# Minibinder variants against a Rotaria NAD(P)(+)--arginine ADP-ribosyltransferase

The starting design is a 65-residue minibinder that rests two helices and their connecting loop against an NAD(P)(+)--arginine ADP-ribosyltransferase from Rotaria. All structures and binding effects here are computed predictions, not laboratory measurements.

Target sequence, possibly one domain of the protein: MTKAVWHWNSNLNPWCPKQEPQWTKYSDIENEIIEKAYQNHQNYVELDLYWIDLEHKVQKKKSNYNKQRPIKRILIENENNLREERFFIPPKLSKTFSSYSIHHSDFINEWIKRNFHIIHDIKKIVQNAIDGIIHEGHLLEQDNEAKWLGNKLIQFENSTQEEINECCVHLYTRESFLYKLLNKTLREDDMSKVDTLGSFAYLLYESSSNLKKHLYQGVVYRGAKLESDMIDDYKKALNDGCRSWSGFTSTSRNRRKAEKFGNILFIIDILRSNTAIDVSSLSEYPSEQEVLIGAGWNFSINNIEFDHNGKQIIYIKQD

Starting design: GFEEIREEGLRIFARLTSPENRSRESYYKALYIYDSYKELFQRYLDGEDLEIIRKDLEKVAKEVQ

Backbone model:
Amino acid sequence: MTKAVWHWNSNLNPWCPKQEPQWTKYSDIENEIIEKAYQNHQNYVELDLYWIDLEHKVQKKKSNYNKQRPIKRILIENENNLREERFFIPPKLSKTFSSYSIHHSDFINEWIKRNFHIIHDIKKIVQNAIDGIIHEGHLLEQDNEAKWLGNKLIQFENSTQEEINECCVHLYTRESFLYKLLNKTLREDDMSKVDTLGSFAYLLYESSSNLKKHLYQGVVYRGAKLESDMIDDYKKALNDGCRSWSGFTSTSRNRRKAEKFGNILFIIDILRSNTAIDVSSLSEYPSEQEVLIGAGWNFSINNIEFDHNGKQIIYIKQD
Amino acid sequence: GFEEIREEGLRIFARLTSPENRSRESYYKALYIYDSYKELFQRYLDGEDLEIIRKDLEKVAKEVQ
Repeated sequence: MTKAVWHWNSNLNPWCPKQEPQWTKYSDIENEIIEKAYQNHQNYVELDLYWIDLEHKVQKKKSNYNKQRPIKRILIENENNLREERFFIPPKLSKTFSSYSIHHSDFINEWIKRNFHIIHDIKKIVQNAIDGIIHEGHLLEQDNEAKWLGNKLIQFENSTQEEINECCVHLYTRESFLYKLLNKTLREDDMSKVDTLGSFAYLLYESSSNLKKHLYQGVVYRGAKLESDMIDDYKKALNDGCRSWSGFTSTSRNRRKAEKFGNILFIIDILRSNTAIDVSSLSEYPSEQEVLIGAGWNFSINNIEFDHNGKQIIYIKQD
Repeated sequence: GFEEIREEGLRIFARLTSPENRSRESYYKALYIYDSYKELFQRYLDGEDLEIIRKDLEKVAKEVQ
């Protein structure tokens, strides 16, 4: 029903009494770390870039302890706990041939080629995923987030394929560096990260094959913030054959929640039986009613219009 | 051994997924060879005769030509 969510004051001057305070959430993983320390009655907790002083309710920057900001703990109803940032990552169109139908990206294909010798060894794939998350987290100075993610995934290394995939979906739904970096990597087709992020991407990609009770068909919705050149790309694709999204695409069964964000609303009719899964029971944000569309599946753009408020609506059919 | 079967499966998969062979048919064939290879490897781990496994790979390879 409610979730404890920690915030920090993000005003330019967080101590100015005349400004209305602006509060920014910590990442899901930072929130877990802070809340665990709070419940254990600890006075201090270490994050990657900050010390959290729970006694005085401030964060202190490690590089300069004089840079302090207030923090606070808020109990939020789950139905109001929405991931605004997830919908601002712009989906880049990838061209496909009209007869071209794939359910995985060139990135995942490259991983399969490099790892053809271990594709049956789920434990090794899980271990490689953990190592890759740790490696990439270190490069981003997000060691504590990466360790948290790895510690969750290692618990499943001897589990069933289904349980491993459920864990990967859950970790993907967390607000952390992982989903952001993964989708950036897929959008940019960054082959330099195949040996680090490829194993996690593969485990997530396999979810539609292994989580059959979650398979979804029907209409879903996604908001997005698109620049004018990207909007033009969608207009050029109208009735012009098939396209795909290289990354994993978060959508919602709830139009009202999806349309709150961005300048675009995608209305997506999922007609194929094996491309998308309903992840609401696996998500940390169940009220979003999230449906996850796998990387690299074909779709066509069938209509583009404006609503009465001038918001652009893009109709997509995935068959 | 089984390494030769793996190398052949990989060669076929890499050809079918290469940029110059992008088509709906090629990607469905790539999925088929990938799934078939996974099954063949499991049969190998289960102790099945390698010559039977090699022959079955040849059959799958003909189907995806």

In the binder's first helix, Arg6, Leu10, Phe13, Ala14 and Thr17 line the target from Asn109 to His117. Arg22, in the loop, pairs with target Asp106. The second helix runs from target Ser101 and Ile102 at one end to Ile119 and His120 at the other. Each variant is made from, and compared with, the best design so far, called the working design.

## 1. E25W

Glu25, early in the binder's second helix, makes no consistent contact with the target. With tryptophan here, the variant ranks far worse and is dropped. It has no reliably predicted placement on the target. No lost contact explains this, though a bulky ring may disturb the start of the helix.

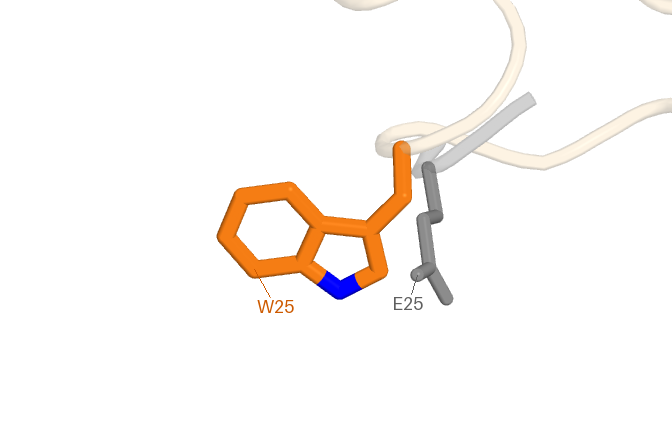
E25W, with the old side chain in gray and the new in orange; target residues, blue in the close-ups, are too distant to appear here. Dashes in these pictures mark polar contacts in a single prediction; some don't hold up in repeat predictions, and the text doesn't count them.

## 2. Y27F

Binder Tyr27 lies against target Ile102, and phenylalanine removes only its hydroxyl. The result is a poorer predicted binder, so tyrosine stays. The variant's position on the target is uncertain. The hydroxyl may suit the polar surroundings, although it has no hydrogen bond to the target in the starting design.

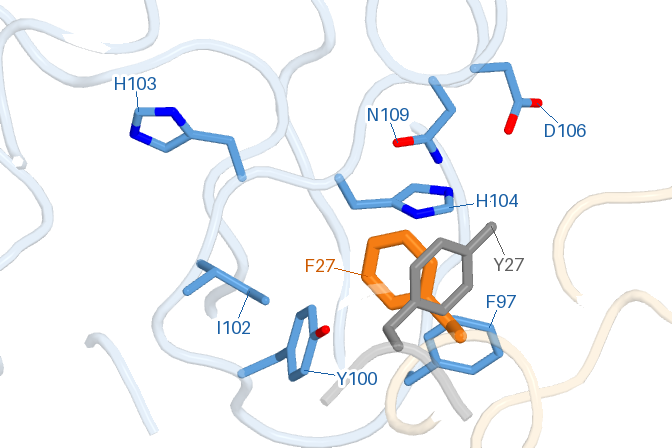
Y27F among target Phe97, Tyr100, Ile102, His103, His104, Asp106 and Asn109.

## 3. L31K

Lysine replaces binder Leu31, which rests on target His104. The modelled interface improves, and L31K enters the working design. Lys31 only grazes target Ser209, while binder Phe13 gains contact with target Asn109. A flexible, positive side chain probably suits this polar patch, near the target's acidic Glu206, better than leucine does.

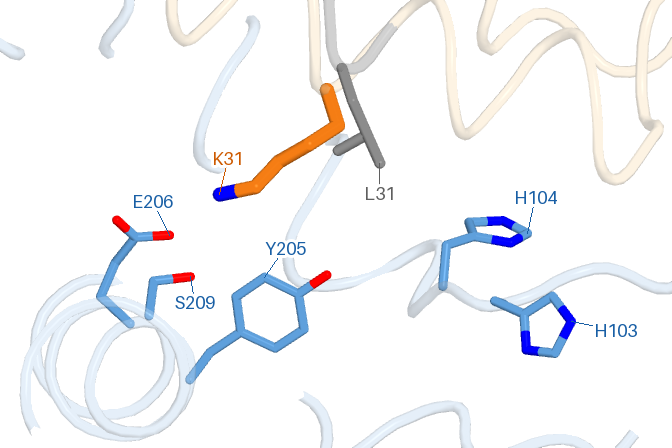
L31K beside target His103, His104, Tyr205, Glu206 and Ser209.

## 4. R22S

Arg22, in the binder's loop, forms a salt bridge with target Asp106. Changing it to serine is predicted to be harmful, and arginine is retained. Ser22 finds no lasting partner on the target. The lost charge pair is the likely cost, since serine is both short and neutral.

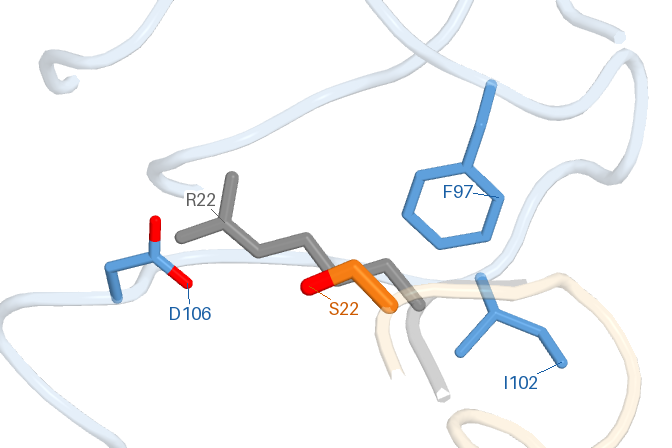
R22S with target Phe97, Ile102 and Asp106.

## 5. T17S

This mutation removes a methyl group from binder Thr17, which sits against target Asn109. The variant ranks worse and is set aside. Ser17 still meets Asn109, so the contacts offer no clear explanation. Threonine may simply fill the space more snugly.

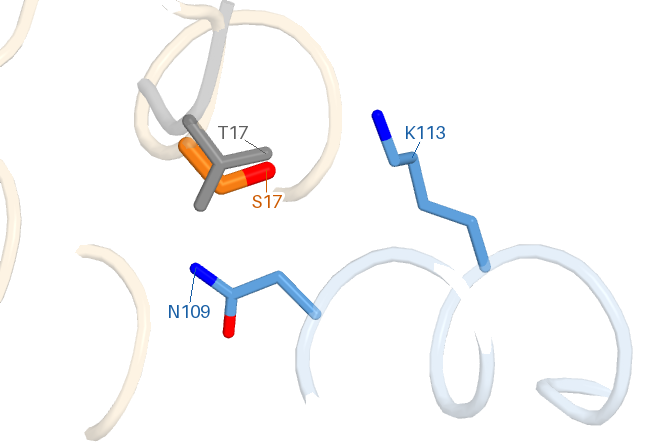
T17S next to target Asn109 and Lys113.

## 6. K38L

In the working design, binder Lys38 leans on target Ile119 and forms a salt bridge with Glu206. When it becomes leucine, the modelled interface deteriorates sharply, so lysine stays. No dependable bound arrangement emerges. Leucine offers hydrocarbon for Ile119 but no charge for Glu206, which may account for the drop.

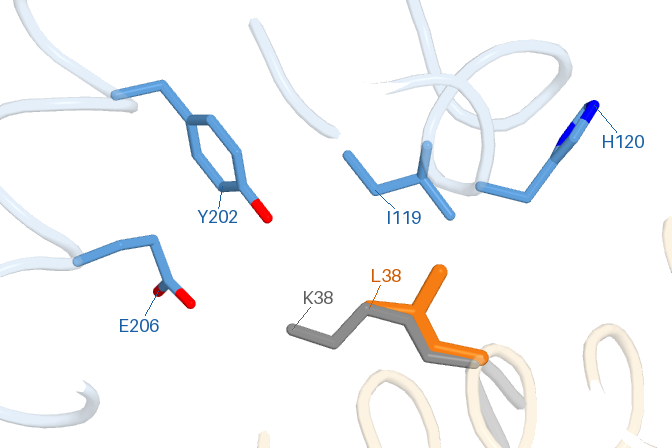
K38L overlaid on the earlier design's pose, with target Ile119, His120, Tyr202 and Glu206.

## 7. F41A

Binder Phe41, which touches target His120, is shortened to alanine. This variant is a far better predicted binder, and F41A joins L31K in the working design.

Ala41 still contacts His120. Elsewhere, binder Tyr27 gains packing against target His103 and a hydrogen bond to Tyr205, and binder Lys31 hydrogen-bonds to target Ser209. Binder Tyr34 loses both its packing and its hydrogen bond with target Tyr202. These scattered changes suggest that the large ring kept the second helix from settling into a more favorable position.

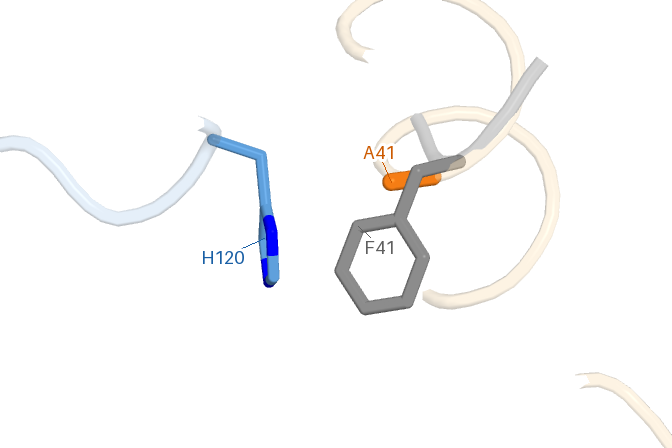
F41A facing target His120.

## 8. F13G

Binder Phe13 nestles among target Asn109, Ile112, Lys113 and Phe116, and glycine removes its side chain entirely. The mutation is predicted to be very harmful and is not kept. The binder can no longer be placed with confidence. Losing the ring probably empties a largely hydrophobic contact, and glycine's flexibility may also weaken the first helix.

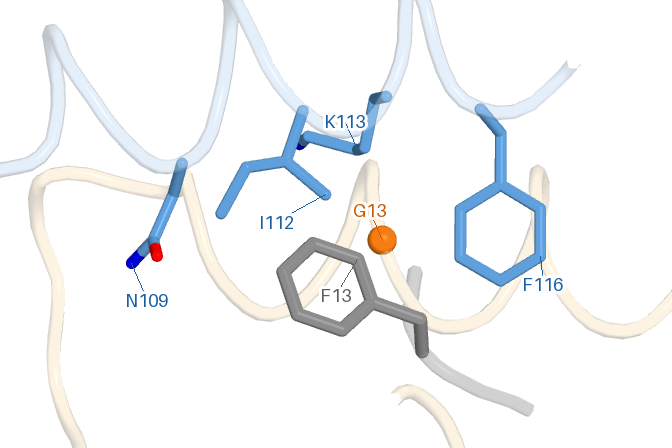
F13G superimposed on the earlier design's pose, with target Asn109, Ile112, Lys113 and Phe116.

## 9. S23T

Ser23, in the binder's loop, just brushes target Ser101. Threonine here ranks about the same, leaving the working design unchanged. Thr23 makes only glancing contact with target Ser101, Ile102 and His104. The position appears peripheral, with room for a methyl group but little to gain from one.

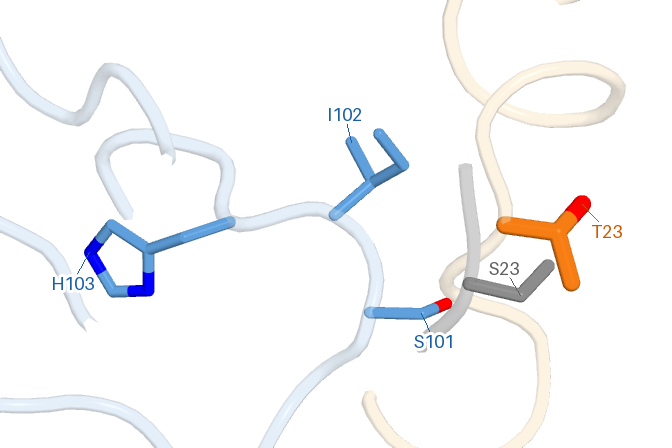
S23T near target Ser101, Ile102 and His103.

## 10. Y37L

Leucine takes the place of binder Tyr37, which lies across target Phe116 and Ile119. The variant is a much poorer predicted binder and is discarded. Its docking is too uncertain to assign contacts. Hydrophobicity alone seems insufficient here, perhaps because leucine lacks the reach and flat face of the ring.

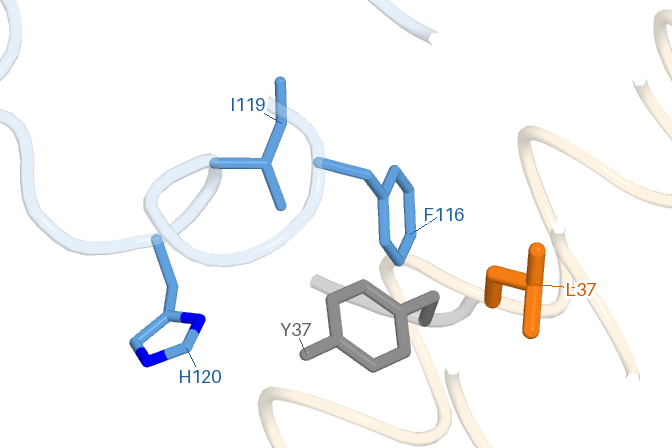
Y37L overlaid on the earlier design's pose, with target Phe116, Ile119 and His120.

## 11. R24A

Binder Arg24 forms a salt bridge with target Asp319 but also sits near the like charge of Arg272. Mutation to alanine is predicted to be harmless, but brings no clear gain and is not carried forward.

Ala24 lightly touches target Phe97, Ser98 and Ile102. Binder Tyr34 trades its hydrogen bond to target Glu206 for packing and a hydrogen bond with Tyr202, and binder Leu45 reaches target His120. The hydrogen bonds to target Tyr205 and Ser209 disappear. Gains and losses plausibly cancel, including the removal of both an attraction and a repulsion.

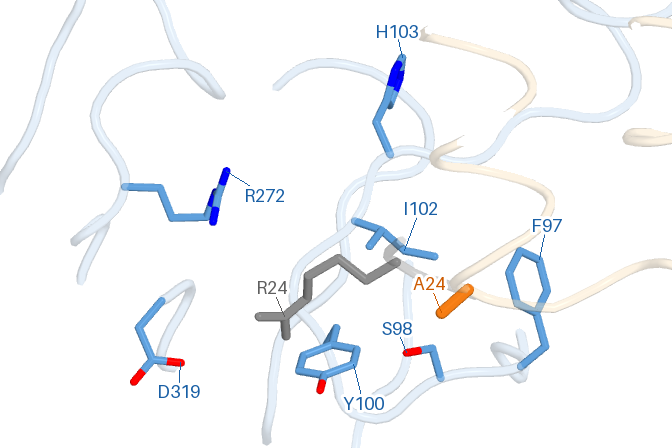
R24A with target Phe97, Ser98, Ile102, Arg272 and Asp319 among its neighbors.

## 12. Y34F

Binder Tyr34 contacts target Ile112, Phe116, Ile119 and Glu206, and hydrogen-bonds to that glutamate. With phenylalanine, the modelled interface is about as good as before, and the working design keeps tyrosine.

Phe34 holds the hydrophobic contacts and meets target Tyr202 instead of Glu206. Binder Arg6 and Arg22 pick up target Phe116 and Phe97, respectively. Binder Tyr27 leaves target His103 and Tyr205 for a hydrogen bond to Asp106, and binder Arg24 moves away from target Arg272. The hydroxyl at position 34 therefore looks dispensable.

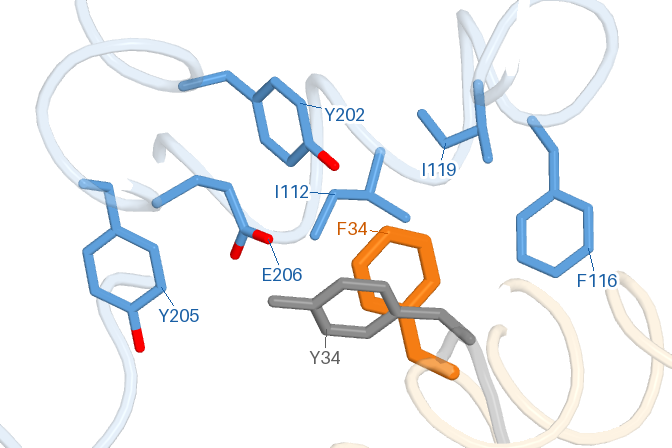
Y34F surrounded by target Ile112, Phe116, Ile119, Tyr202, Tyr205 and Glu206.

## 13. Y34L

The same binder tyrosine, set against target Ile112, Phe116 and Ile119 and hydrogen-bonded to Glu206, now becomes leucine. The mutation is predicted to be helpful and is added to the working design. Leu34 keeps the hydrophobic partners and gives up Glu206, while binder Arg6 gains contact with target Phe116. Since removing only the hydroxyl changes little, the benefit probably comes from a smaller, aliphatic shape fitting this patch better than either ring.

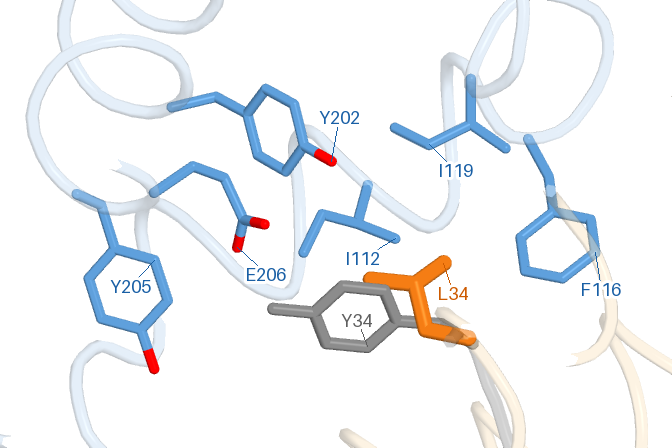
Y34L with target Ile112, Phe116, Ile119, Tyr202, Tyr205 and Glu206.

## 14. K38I

Binder Lys38 now touches target Ile119 and His120, hydrogen-bonds to Tyr202 and pairs with Glu206. With isoleucine in its place, the variant ranks far worse, and lysine remains. The prediction yields no trustworthy complex. Leucine and isoleucine fare alike, suggesting that this site needs lysine's long reach and charged tip.

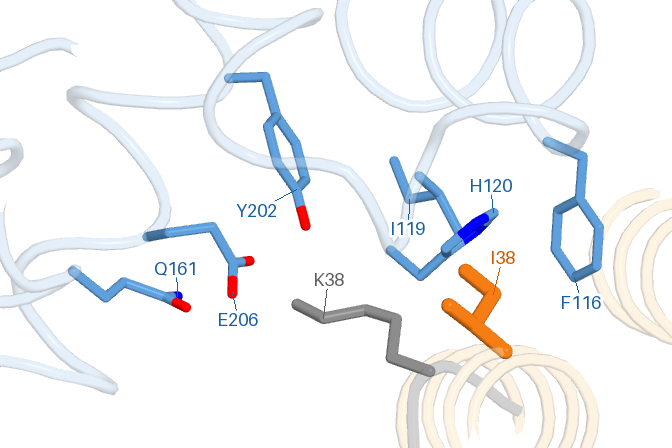
K38I superimposed on the earlier design's pose, with target Phe116, Ile119, His120, Gln161, Tyr202 and Glu206.

## The resulting design

The best design overall is L31K + Y34L + F41A. It ranks far better than the start, and its interface is confidently predicted.

Final sequence: GFEEIREEGLRIFARLTSPENRSRESYYKAKYILDSYKELAQRYLDGEDLEIIRKDLEKVAKEVQ

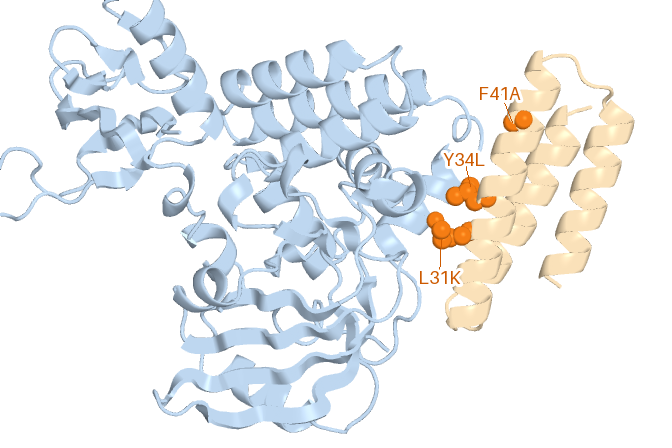
The final complex, with the target in pale blue, the binder in pale orange and the side chains of L31K + Y34L + F41A as orange spheres.

## What this target wants from a binder

The predictions favor covering the target's hydrophobic Ile112, Phe116 and Ile119 with aromatic residues at binder positions 13 and 37 and a compact leucine at 34. Beside this patch, they favor lysines at binder positions 31 and 38. In the final model, both pair with target Glu206, and they hydrogen-bond to Ser209 and Tyr202, respectively. Opposite target His120, a small alanine at binder position 41 is much preferred to phenylalanine.

Toward the loop, the predictions favor keeping binder Thr17 against target Asn109, binder Arg22 paired with target Asp106, and binder Tyr27 within hydrogen-bonding reach of target Tyr205. Binder positions 23 and 24 tolerate the mutations tried. The changes to avoid most, by these predictions, are a branched hydrophobic residue at 38, glycine at 13, leucine at 37 and tryptophan at 25, even though Glu25 lies outside the modelled interface.